# Designing a nanobody against an HTH asnC-type domain-containing protein

The target is an HTH asnC-type domain-containing protein: MGLSEAAVRQRVQKLLDQGVMQIVAVTDPLTVGFRRQAMVGINVEGDLDPVADALTAMAECEYVVMTAGSFDLMVEIVCEDDDHLLDVINKRIRTLPGVRSTESFVYLKLKKQTYMWGTR

The starting nanobody, numbered sequentially rather than by an antibody scheme: QVQLVESGGGLVQSGDSLRLSCTASGRTDEINVMGWYRQAPGKRRELVADISDEGEIKYADSVKGRFTISRDNTKDTVYLQMNSLKPEDTAVYYCNADNEITLNSYWGKGTQVTVSS

All structures here are computed, and every verdict on binding comes from a prediction of the interface rather than a measurement.

## 1. D98T/L103E/Y106H

What does D98T/L103E/Y106H do to the binder's CDR3 loop? It is predicted to be damaging, so the starting design remains the reference for comparison. The binder's Asp98 loses the charge for its salt bridge to target Arg94, while glutamate replaces a leucine resting on the target's hydrophobic Leu86 and Ile89. Either could hurt, but the variant has no reliable pose to inspect.

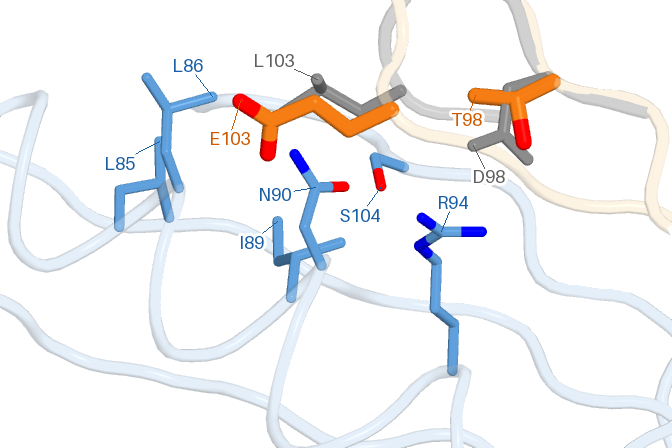
L103E and D98T overlaid on the reference pose near target Leu86, Ile89 and Arg94, with old side chains gray, new ones orange and target residues blue. Only one of the repeated predictions is pictured each time, with dashes for its possible hydrogen bonds; only those that persist from model to model count as bonds in the text.

## 2. N96S/S105M/Y106G

How does N96S/S105M/Y106G fare? This variant is predicted to be damaging and is dropped. In the reference, binder Asn96 and Ser105 hydrogen-bond to target Arg94, and binder Tyr106 lies against target Ser101. Methionine lacks serine's hydroxyl and glycine has no side chain to pack, which may be why no convincing complex emerges.

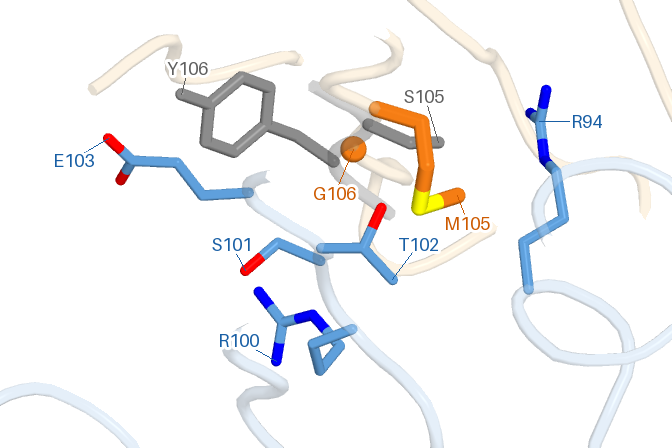
S105M and Y106G beside target Arg94, Ser101 and Thr102.

## 3. N96R/N104Y/S105R

What about N96R/N104Y/S105R? The prediction is that it is damaging, and the reference stands. Arginines replace binder residues that hydrogen-bond to the positively charged target Arg94, so repulsion is plausible. The binder also loses Asn104, which bonds to the backbone of target Ser104. The new pose is too uncertain to test either explanation.

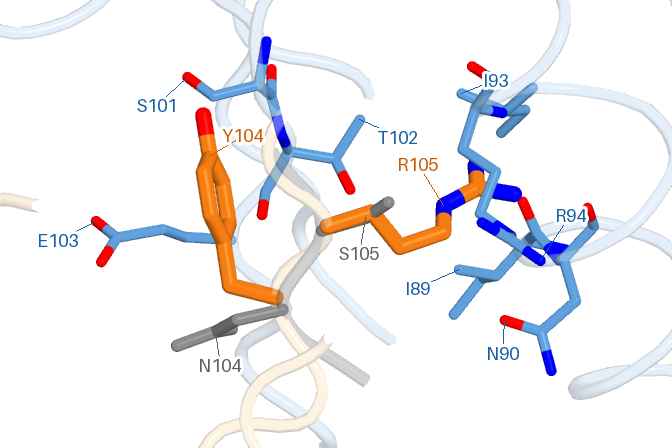
N104Y and S105R overlaid on the reference pose near target Arg94, Thr102 and Glu103.

## 4. E30I/E56D/D98S

What follows from E30I/E56D/D98S, spread across the three CDRs? It is predicted to be tolerated, with no real gain, and is not kept. Binder positions 30 and 56 have no lasting contact with the target before or after. Binder Ser98 only grazes target Arg94, and the hydrogen bonds to that arginine from binder Asn96 and Ser105 vanish. The original salt bridge therefore looks dispensable.

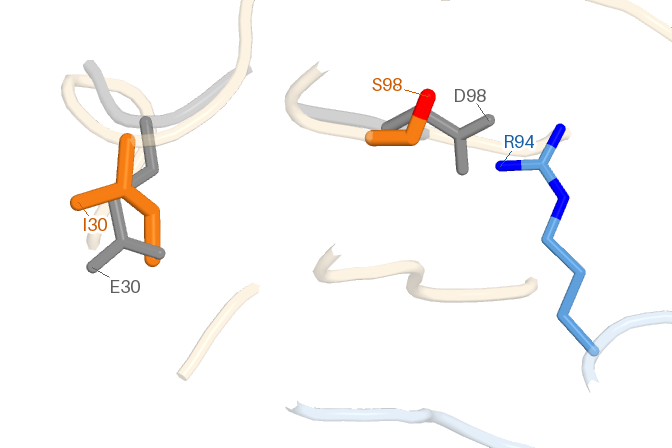
D98S and E30I, shown with target Arg94.

## 5. N96D

Does N96D alone change anything? It is predicted to be tolerated, leaving the reference in place. In this variant, binder Asp96 turns a hydrogen bond with target Arg94 into a salt bridge. The pose shifts, and binder Leu103 reaches target Leu85, but binder Tyr37 and Ser105 lose their bonds to Arg94. Gains and losses apparently cancel.

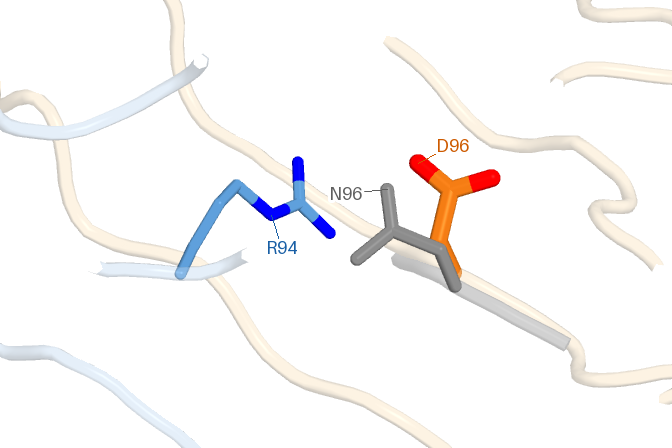
N96D beside target Arg94.

## 6. N104L/S105Y/Y106H

What happens with N104L/S105Y/Y106H? These mutations are predicted to be damaging and are discarded. In the reference, this stretch of the binder runs along a target strand, with binder Ser105 paired backbone to backbone with target Thr102. Changing three consecutive side chains may upset that fit, although no dependable pose shows how.

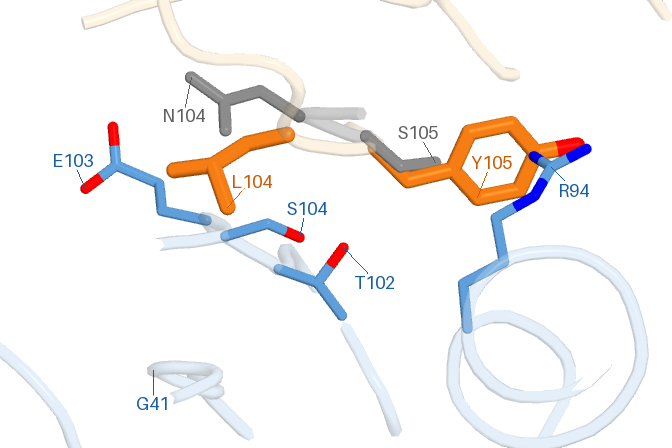
S105Y and N104L overlaid on the reference pose near target Arg94, Glu103 and Ser104.

## 7. Y106S

What is the effect of Y106S by itself? The mutation is predicted to be damaging, so tyrosine stays. Serine keeps a hydroxyl but lacks the ring that packs against target Ser101, and the binder no longer settles into a credible pose. The ring's broad surface probably matters, and its loss could also account for variants 1, 2 and 6.

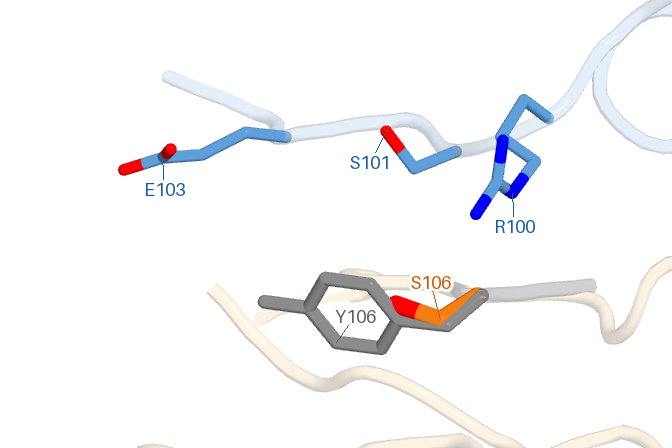
Y106S beside target Arg100, Ser101 and Glu103.

## 8. N96E/N104R/Y106D

Where does N96E/N104R/Y106D lead? To a variant predicted to be damaging, which is set aside. Binder Glu96 could in principle pair with target Arg94, and binder Arg104 with target Glu103, yet no trustworthy complex forms. Complementary charges apparently cannot offset removing the binder's Tyr106 ring and Asn104 amide.

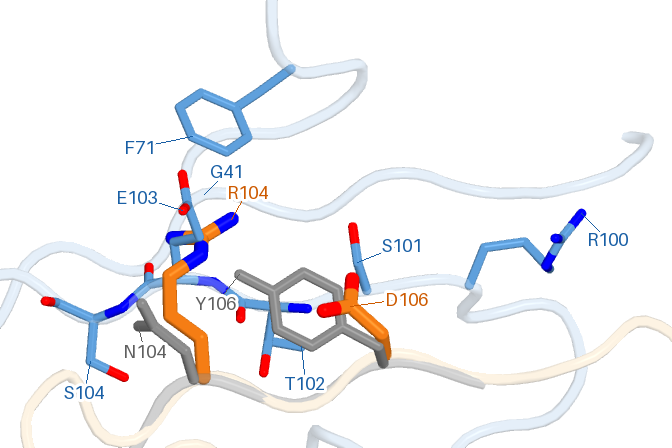
N104R and Y106D overlaid on the reference pose near target Ser101, Glu103 and Ser104.

## 9. T102K/S105D/Y106K

And T102K/S105D/Y106K? It is predicted to be damaging and goes no further. Binder Thr102 merely brushes target Ser104, so it has little contact to lose. Positions 105 and 106 of the binder lie right against the target, where charges may be costly to bury. With the pose unresolved, the missing tyrosine is a likely but unproven cause.

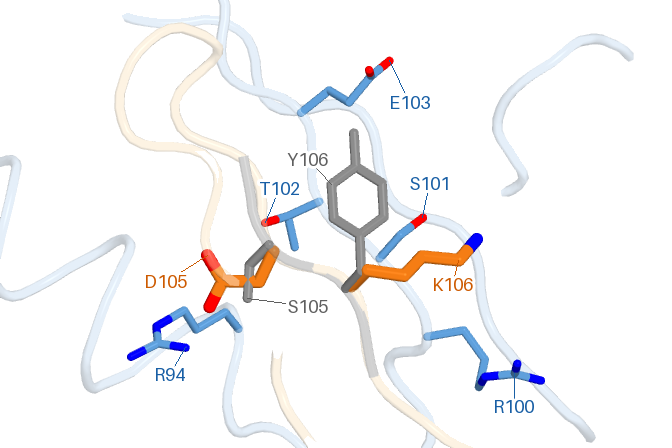
S105D and Y106K overlaid on the reference pose near target Arg94, Ser101 and Thr102.

## 10. N96S/T102R/L103H

How does N96S/T102R/L103H compare with the reference? It is predicted to be damaging, and none of it is retained. The binder still has Tyr106, so its uncertain placement needs another explanation. Polar histidine at binder position 103 may suit target Leu86 and Ile89 poorly, though the other mutations could contribute.

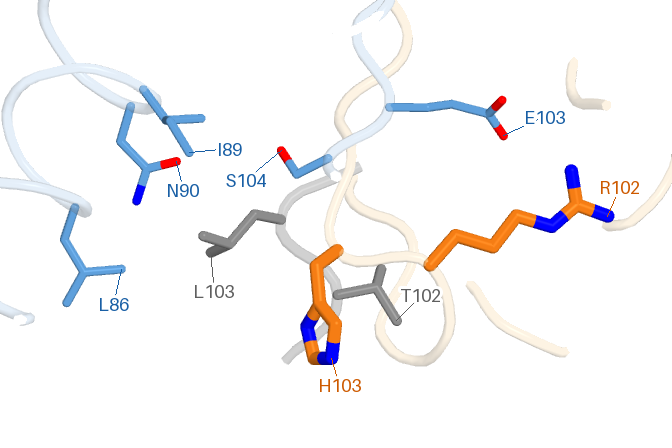
L103H and T102R overlaid on the reference pose near target Leu86, Ile89 and Ser104.

## 11. N104P

What does N104P do alone? Proline here is predicted to be damaging, and asparagine stays. Binder Asn104 lies against target Glu103 and hydrogen-bonds to the backbone of target Ser104. Proline cannot donate such a bond and restricts the loop's shape, and either effect might explain the lack of a well-defined pose.

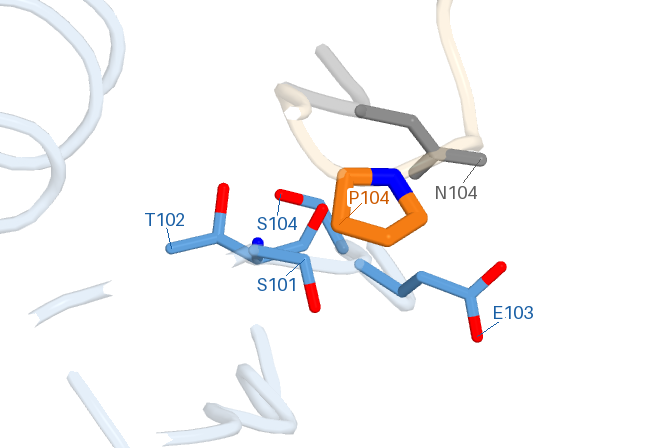
N104P overlaid on the reference pose near target Thr102, Glu103 and Ser104.

## 12. T102R

What about T102R on its own? It is predicted to be advantageous and becomes the new reference. The pose shifts, but binder Arg102 only skims target Ser104, just as threonine did, so direct contacts do not explain the gain. The result does suggest that variant 10 suffered from its other mutations.

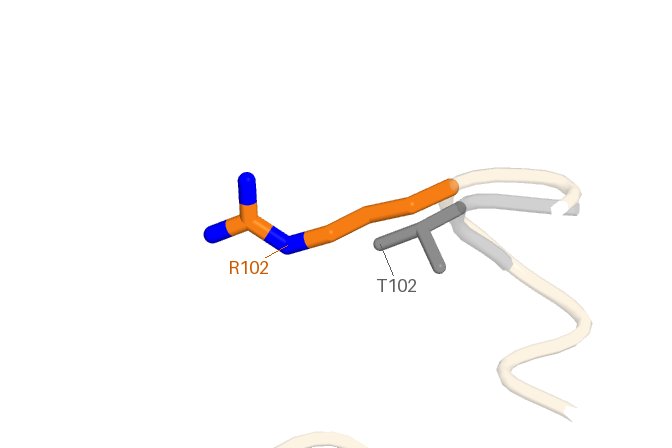
T102R, with no target residue near enough to draw.

## 13. S52T/D98S/S105D

What does S52T/D98S/S105D do on this background? It is predicted to be severely damaging, yields no reliable pose and is rejected. Binder Ser52, in CDR2, has no persistent target contact, and D98S was part of a tolerated variant earlier. Suspicion therefore falls on binder Asp105, whose charge may sit badly beside the backbone pairing with target Thr102, even with target Arg94 nearby.

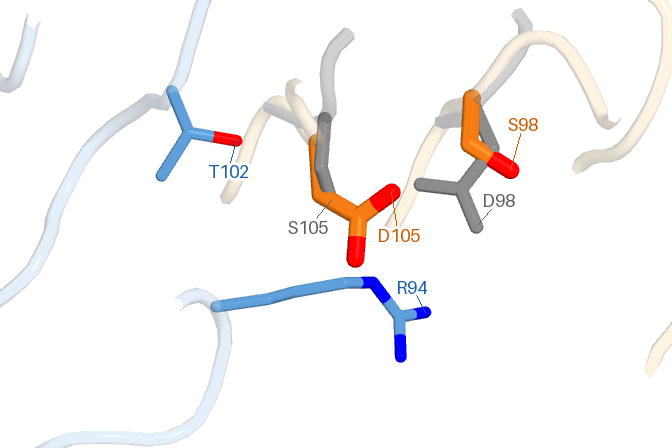
S105D and D98S overlaid on the reference pose near target Arg94 and Thr102.

## 14. D98A/R102Y/S105F

How does D98A/R102Y/S105F turn out? The combination is predicted to be advantageous and takes over as the reference. Binder Ala98 gives up the salt bridge, and binder Tyr102 remains peripheral. Binder Phe105 loses serine's hydrogen bond to target Arg94 but packs against target Ile89, Asn90 and Arg94, keeping the backbone pairing. Binder Leu103 trades target Leu86 for Leu85. Broader packing on the target's helical surface may explain the gain, though no mutation is isolated.

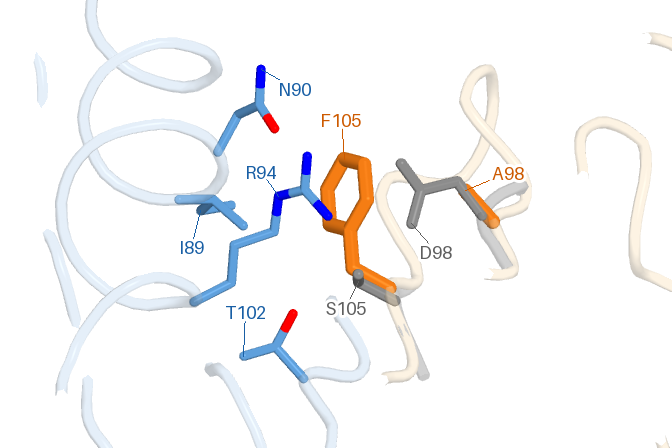
S105F and D98A beside target Ile89, Asn90, Arg94 and Thr102.

## 15. N96H/L103N/Y106T

What comes of N96H/L103N/Y106T? It is predicted to be strongly damaging, so the reference is unchanged. Binder Asn96 hardly touches target Arg94 at this stage. Binder Leu103, however, rests on target Leu85 and Ile89, while binder Tyr106 covers target Ser101 and Glu103 and hydrogen-bonds to the latter. Asparagine and threonine probably cannot replace that packing, and the model finds no secure pose.

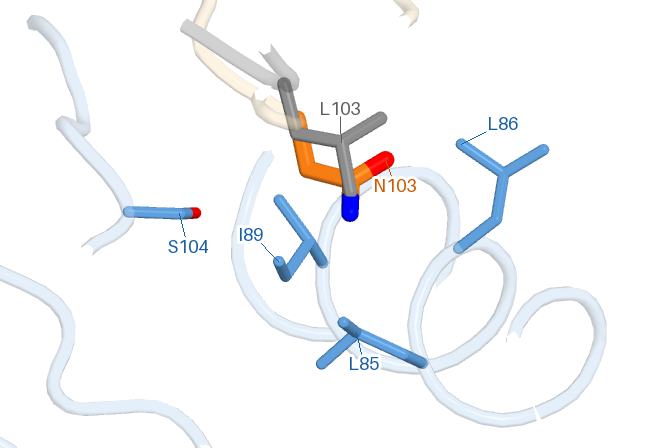
L103N beside target Leu85, Leu86, Ile89 and Ser104.

## 16. Y102L

Does Y102L make a difference? It is predicted to be advantageous, and the variant becomes the reference. Binder Leu102, like the tyrosine before it, has only a glancing contact with target Ser104. An effect on the loop's conformation is conceivable, but the contacts offer no explanation.

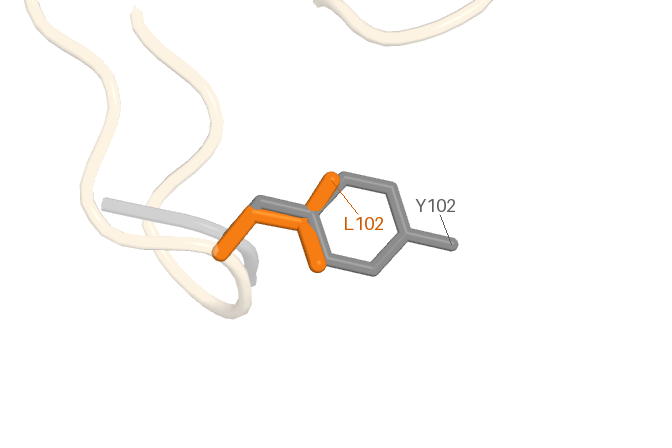
Y102L, with no target residue close enough to show.

## 17. N96I/L103M/F105S

What is the result of N96I/L103M/F105S? Together these mutations are predicted to be advantageous, and they are kept. Binder Ile96 packs against target Arg94 in place of a hydrogen bond. The longer, flexible binder Met103 spans target Leu85, Leu86, Ile89 and Asn90. Restored binder Ser105 gives up the ring's contacts with Ile89 and Asn90 but adds hydrogen bonding to target Thr102.

Elsewhere, binder Glu100 now bonds to target Asn90 and binder Arg45 to the backbone of target Val99, while binder Tyr106 and Lys109 lose some packing. Methionine may be taking over phenylalanine's role, but the credit belongs to the whole set.

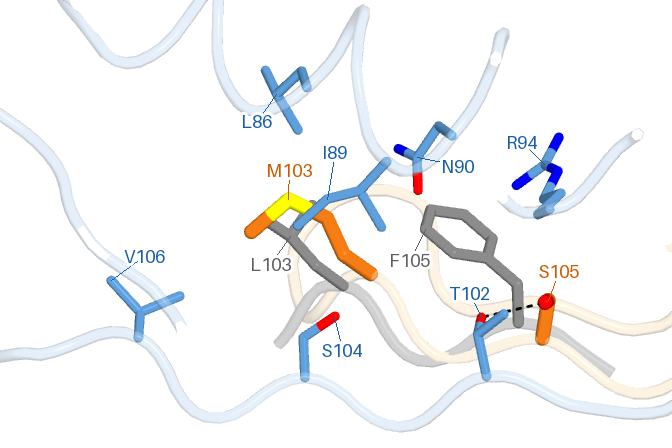
L103M and F105S beside target Leu86, Ile89, Asn90, Arg94 and Thr102.

## The resulting design

Variant 17 is the best overall, with a confidently modelled interface predicted to be far better than the starting one. Its net mutations are N96I/D98A/T102L/L103M.

Its sequence is: QVQLVESGGGLVQSGDSLRLSCTASGRTDEINVMGWYRQAPGKRRELVADISDEGEIKYADSVKGRFTISRDNTKDTVYLQMNSLKPEDTAVYYCIAANEILMNSYWGKGTQVTVSS

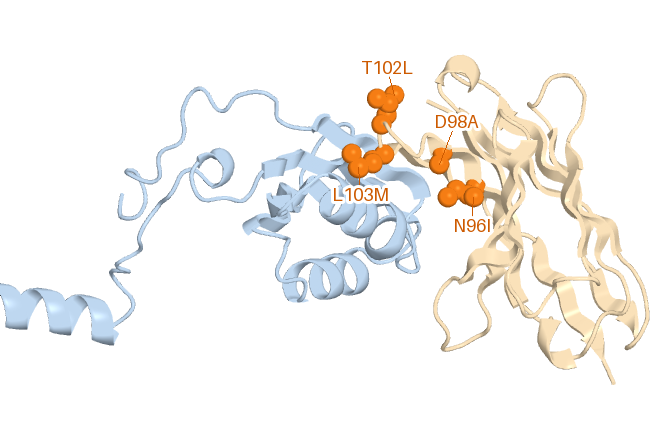
The whole final complex, with the target pale blue, the binder pale orange and side chains that differ from the start as orange spheres.

## What does this target want from a binder?

The predictions favor a CDR3 that pairs with the target strand from Arg100 to Ser104 while covering the helical patch of Leu85, Leu86 and Ile89. On the binder, that means a hydrophobic leucine or methionine at 103, asparagine at 104 and tyrosine at 106. Position 105 accepts serine or phenylalanine, both preserving the backbone pairing with target Thr102. Leucine is the preferred residue at binder position 102, for reasons the contacts leave open.

The framework contributes too. Binder Trp107, never mutated, packs on target Arg94, Val99 and Arg100 and continues the backbone pairing. Target Arg94 is also held by binder Tyr37, Ile96 and Glu100, through hydrogen bonding, packing and a salt bridge respectively. An acid at binder position 96 brings no predicted gain, and the one at 98 can be spared.

The predictions argue most directly against shrinking binder Tyr106 or placing proline at 104. They also disfavor polar residues at binder position 103 and charged ones at 105, although that evidence comes only from combined mutations.